# Mutations in a minibinder modelled against dihydrofolate reductase

The binder covered a largely nonpolar strand edge and adjoining loop on dihydrofolate reductase from unclassified Deltaproteobacteria. All structures and binding outcomes were computed, with no experimental measurement.

Target sequence: MNPILLEAVVAVDERLGIGRAGTIPWRLPADLKHFKTLTRGSQAGETHAVIMGRKTWLSLPPRFRPLEGRHNVVLTRSASWEANGTQTARTLHEGVEILSRKPDLGRVFVIGGHSVYAAAMEYGCETLHVTRVSGDHGCDVFFPEFESLYDLHFLGLPAFEGTTRYRFEIWMRKRSS

Starting binder, 78 residues: QKGPPEVALWKLSEGRYILVIVQRLRYDKKSKKYVYRVQIFFVTVSKKGIKMKLLKERLYKAPGMPQEFVQEVEKLVQ

The binder's first strand initially paired with target His153 and Leu155, while its Ala8, Val22, Met65 and Phe69 surrounded target Leu157. Each variant was made from, and compared with, the best design so far, called the template. All mutations were in the binder.

## The first strand and the helix

With isoleucine in place of Leu9 and tyrosine in place of Phe69, predicted affinity fell sharply. Leu9 had shared a backbone hydrogen bond with target Leu155, and Phe69 had rested against target Leu157. The variant could not be placed reliably, leaving the cause uncertain.

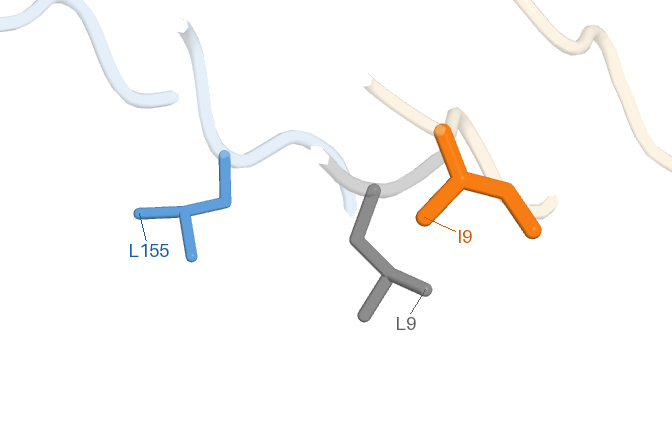
Isoleucine (orange) in place of Leu9 (gray), with target Leu155 (blue). Throughout, dashed lines are the polar contacts of just the one model drawn; only those that persist from model to model count as bonds in the text.

Glutamate in place of both Ala8 and Leu9, asparagine in place of Lys11 and histidine in place of Gln67 gave a large predicted loss. No dependable binding arrangement emerged. Ala8 had fitted against target Gly156 and Leu157, a site that may accommodate a larger, charged group poorly.

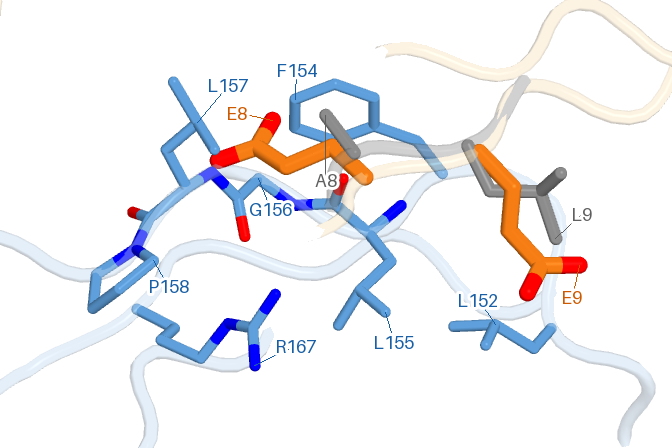
Glutamate in place of Ala8 and Leu9 near target Leu155, Gly156 and Leu157, overlaid on the earlier pose.

Asparagine in place of both Pro66 and Gln67 greatly improved predicted binding, and this variant became the template. Gln67 had only grazed the target, whereas the shorter Asn67 met target Ala30 and hydrogen-bonded to target Tyr166. Asn66 made little contact. Binder Met65 gained a backbone hydrogen bond with target Phe160, and binder Val70 and Val73 settled against target Ala159 and Leu157, respectively. Together, the mutations seemed to reseat the helix.

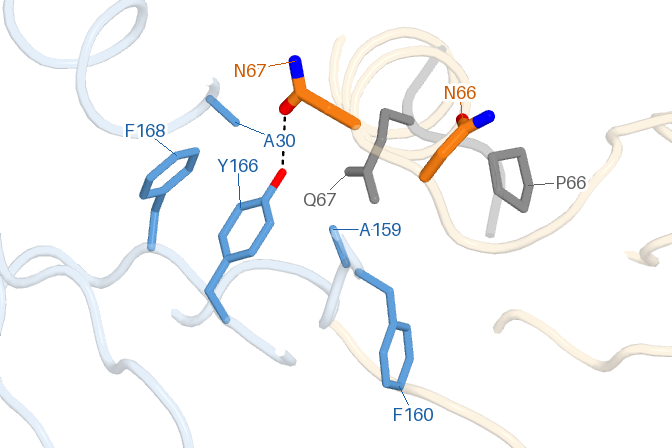
Asparagine in place of Pro66 and Gln67 near target Ala30, Phe160 and Tyr166, with the old binder overlaid on the new pose.

## Contacts along the target's strand edge and loop

Predicted affinity fell with glutamine in place of Lys11 and asparagine in place of Glu74. Gln11 preserved strand pairing and packing with target His153, but lacked a further hydrogen bond that Lys11 had made there. Asn74, perhaps too short, lost the bond from Glu74 to the backbone of target Leu157.

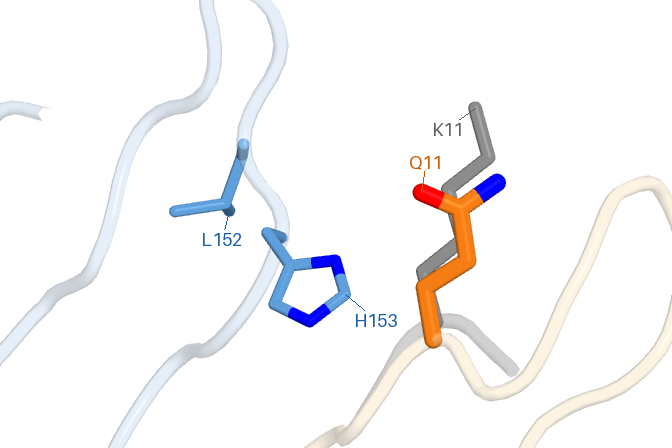
Glutamine in place of Lys11, beside target Leu152 and His153.

Tyrosine in place of Lys11 and isoleucine in place of Glu74 reduced predicted binding. The same hydrogen bonds disappeared, and binder Ala8 lost its packing on target Gly156, while binder Val22 and Met65 drew away from target Leu157. New contacts, including a salt bridge from binder Glu6 to target Arg167, apparently did not compensate.

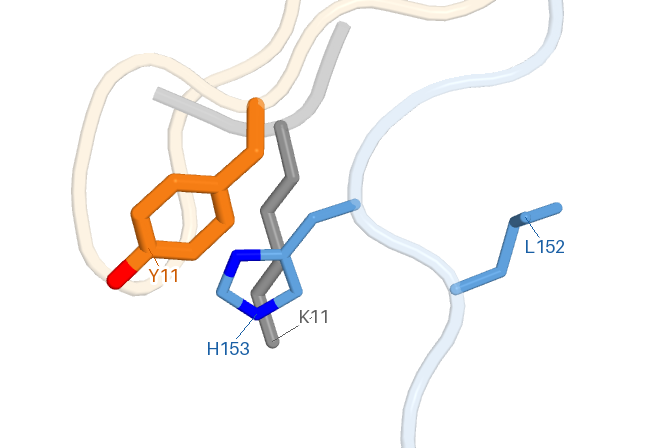
Tyrosine in place of Lys11, beside target Leu152 and His153.

A large predicted loss followed tyrosine in place of Ala8 and valine in place of Leu9. The complex could not be modelled with confidence. An aromatic ring may have crowded target Gly156 and Leu157, although the valine could also have contributed.

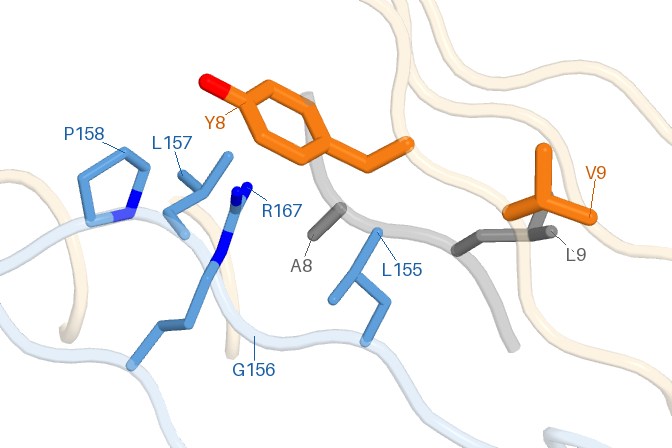
Tyrosine in place of Ala8 and valine in place of Leu9, near target Leu155, Gly156 and Leu157.

With lysine in place of Pro4, phenylalanine in place of Val7, and glutamate in place of both Tyr27 and Leu59, predicted affinity rose. Phe7 kept the backbone hydrogen bond to target Arg167, and the other positions had no lasting target contact before or after. The contacts therefore did not explain the gain. All four mutations entered the template.

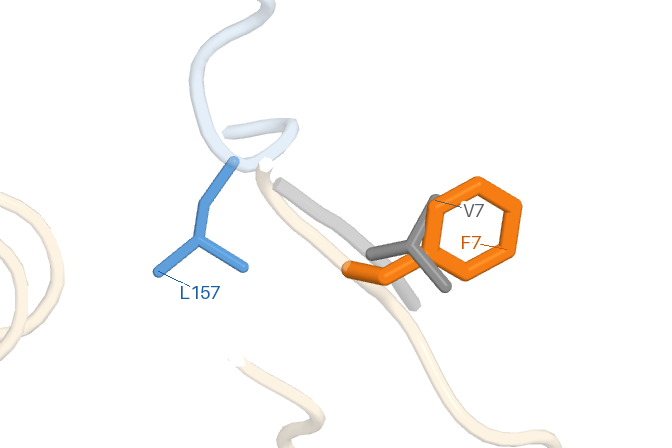
Phenylalanine in place of Val7, near target Leu157.

Valine in place of Phe7 and asparagine in place of Val70 gave a predicted loss. Val7 retained the bond to target Arg167. Asn70 hydrogen-bonded to the backbone of target Leu157 and Pro158, but gave up valine's packing on target Ala159. Binder Met65, Asn67 and Glu74 lost their bonds to target Phe160, Tyr166 and Leu157, respectively, suggesting that the polar side chain had shifted the helix.

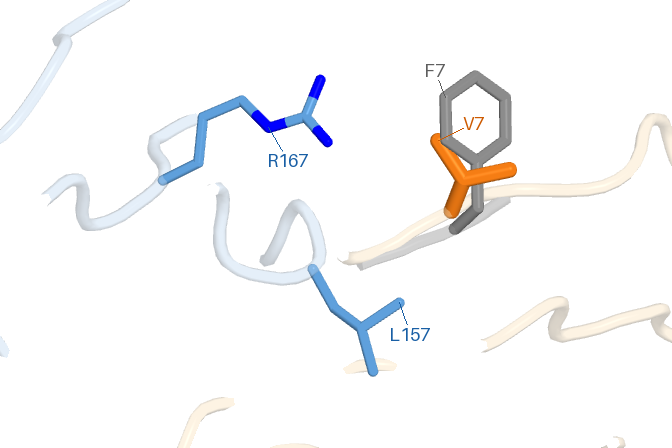
Valine in place of Phe7, near target Leu157 and Arg167.

Predicted binding was reduced by arginine in place of Lys11 and alanine in place of Val70. Arg11 kept the charge but lacked the additional bond to target His153. Ala70 only brushed target Leu157, probably being too small to fill the space left by valine. Binder Asn67 and Glu74 again lost their hydrogen bonds.

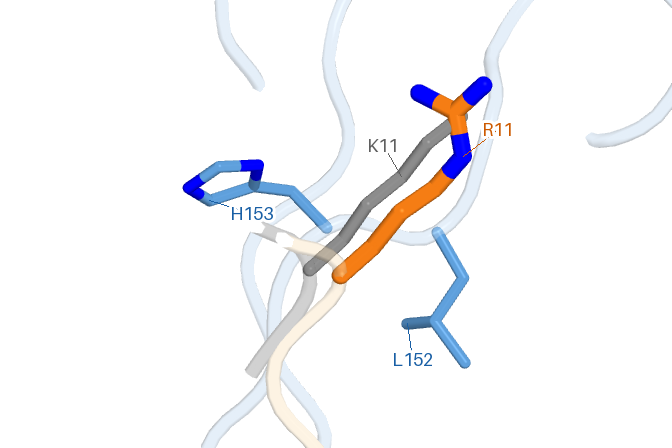
Arginine in place of Lys11, beside target Leu152 and His153.

Arginine in place of Lys11, combined with alanine in place of Glu74, lowered predicted affinity. Arg11 retained only its backbone pairing with target His153, Ala74 made no sustained contact, and binder Asn67 lost its bond to target Tyr166. Keeping a positive charge at position 11 had not sufficed to preserve the lysine's contacts.

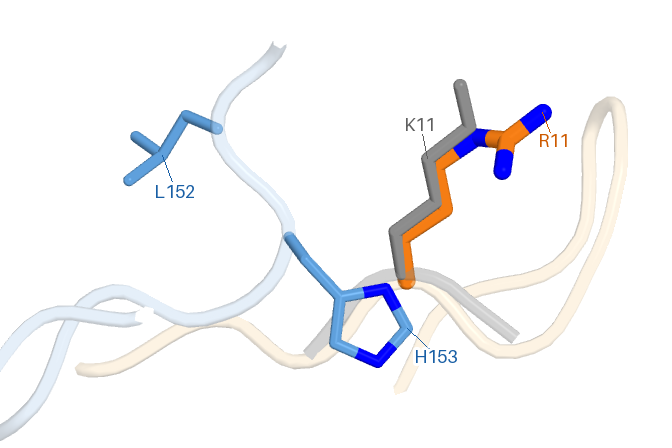
Arginine in place of Lys11 in the Ala74 variant, with target Leu152 and His153.

## The helix face

Threonine in place of Asn67 and methionine in place of Glu74 produced a predicted gain, and both were carried forward. Thr67 kept the contacts with target Ala30 and Tyr166 and added a backbone hydrogen bond with target Phe160. Met74 traded a hydrogen bond for packing on target Phe154 and Leu157. Its long, flexible side chain plausibly reached a nonpolar patch that isoleucine and alanine had missed, although its contribution was not isolated.

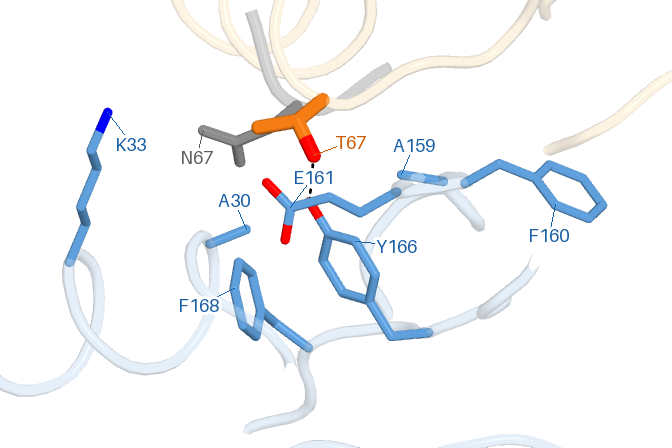
Threonine in place of Asn67, among target Ala30, Phe160 and Tyr166.

## The first strand and its neighbour

With isoleucine in place of Phe7 and arginine in place of Leu9, predicted binding was essentially unchanged, so the template was retained. Phe7 by now lay against target Leu155, and Ile7 preserved both this contact and the bond to target Arg167. Arg9 still paired with Leu155, consistent with position 9 binding mainly through its backbone.

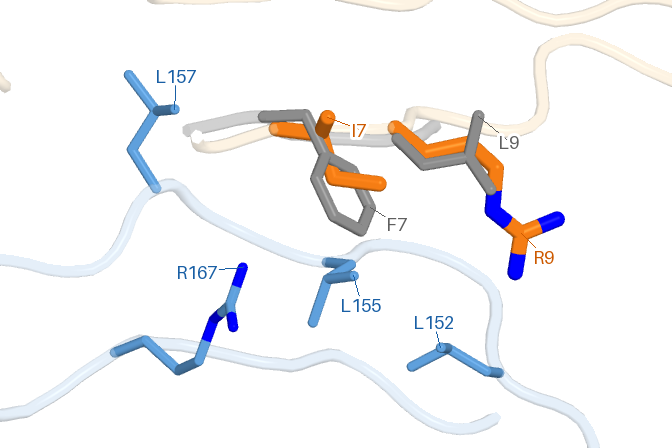
Isoleucine in place of Phe7 and arginine in place of Leu9, near target Leu155 and Arg167.

Predicted affinity dropped steeply with methionine in place of Phe7 and proline in place of Val22. Met7 kept the bond to target Arg167 but no longer packed against target Leu155, and binder Glu6 left target Pro158. Pro22 still touched target Leu157, but proline lacks a backbone amide hydrogen and may have distorted the binder's sheet.

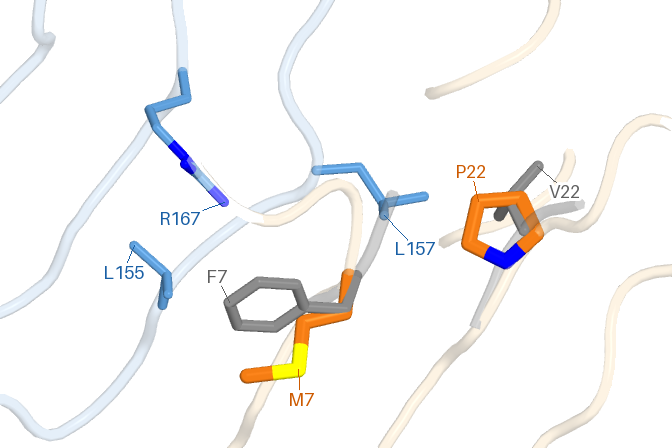
Methionine in place of Phe7 and proline in place of Val22, near target Leu155, Leu157 and Arg167.

Tyrosine in place of Phe7, lysine in place of Ala8, phenylalanine in place of Lys11 and arginine in place of Asn66 gave a large predicted loss. No reliable placement was found. Crowding at position 8, against target Gly156 and Leu157, was again a possible cause.

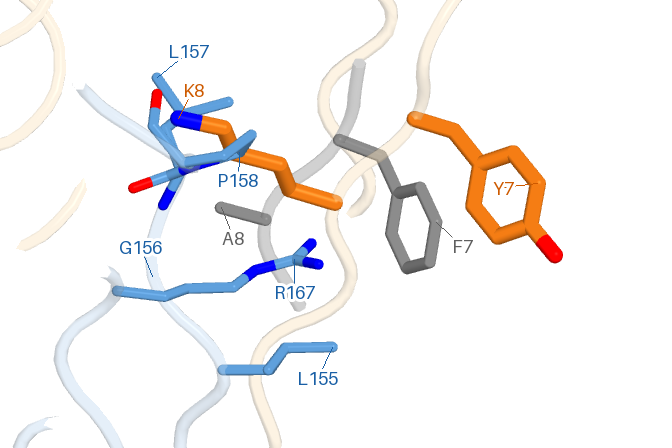
Tyrosine in place of Phe7 and lysine in place of Ala8 near target Leu155, Gly156 and Leu157, overlaid on the earlier pose.

Leucine in place of Glu6 and methionine in place of Leu9 greatly reduced predicted binding. Leu6 still lay against target Pro158, but Met9 lost the backbone bond to target Leu155 and only skimmed that strand. Weakened strand pairing may explain the loss, though either mutation could have caused it.

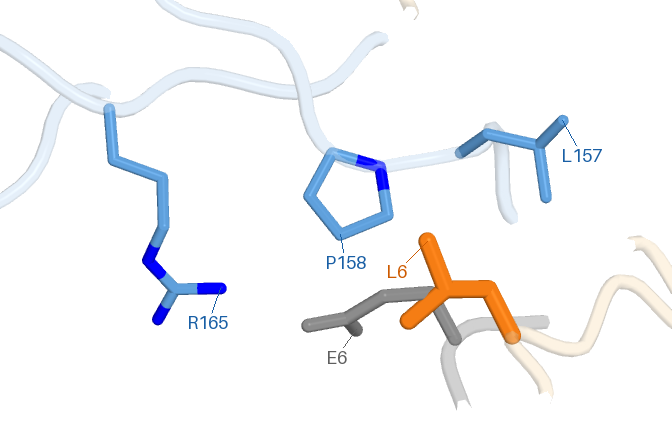
Leucine in place of Glu6, near target Leu157, Pro158 and Arg165.

## The complete interface

The best design was the template that introduced Thr67 and Met74, which also carried Lys4, Phe7, Glu27, Glu59 and Asn66. Its interface was modelled with confidence, and its predicted binding was greatly improved over the start.

Final binder: QKGKPEFALWKLSEGRYILVIVQRLREDKKSKKYVYRVQIFFVTVSKKGIKMKLLKEREYKAPGMNTEFVQEVMKLVQ

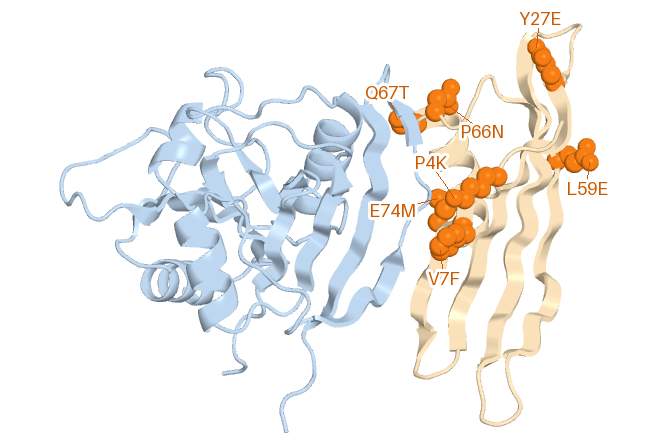
The final complex, with the target pale blue, the binder pale orange and side chains differing from the start as orange spheres.

The predictions favored a binder strand paired with the target's edge, with Leu9 opposite target Leu155, Lys11 at target His153 and Trp10 against target Phe154. Position 8 appeared to need a small side chain, while phenylalanine or isoleucine at position 7 covered target Leu155. They also favored a nonpolar enclosure for target Leu157, formed by binder Ala8, Val22, Met65, Val70, Val73 and Met74. A short polar residue at position 67, threonine or asparagine, linked the helix to target Ala30 and Tyr166.

The predictions disfavored bulk or charge at position 8, proline at 22, a smaller or polar residue at 70, and replacement of Lys11. Position 9 accepted arginine, but variants with isoleucine, valine, glutamate or methionine there had large predicted losses. Because every variant combined mutations, these preferences remained inferences.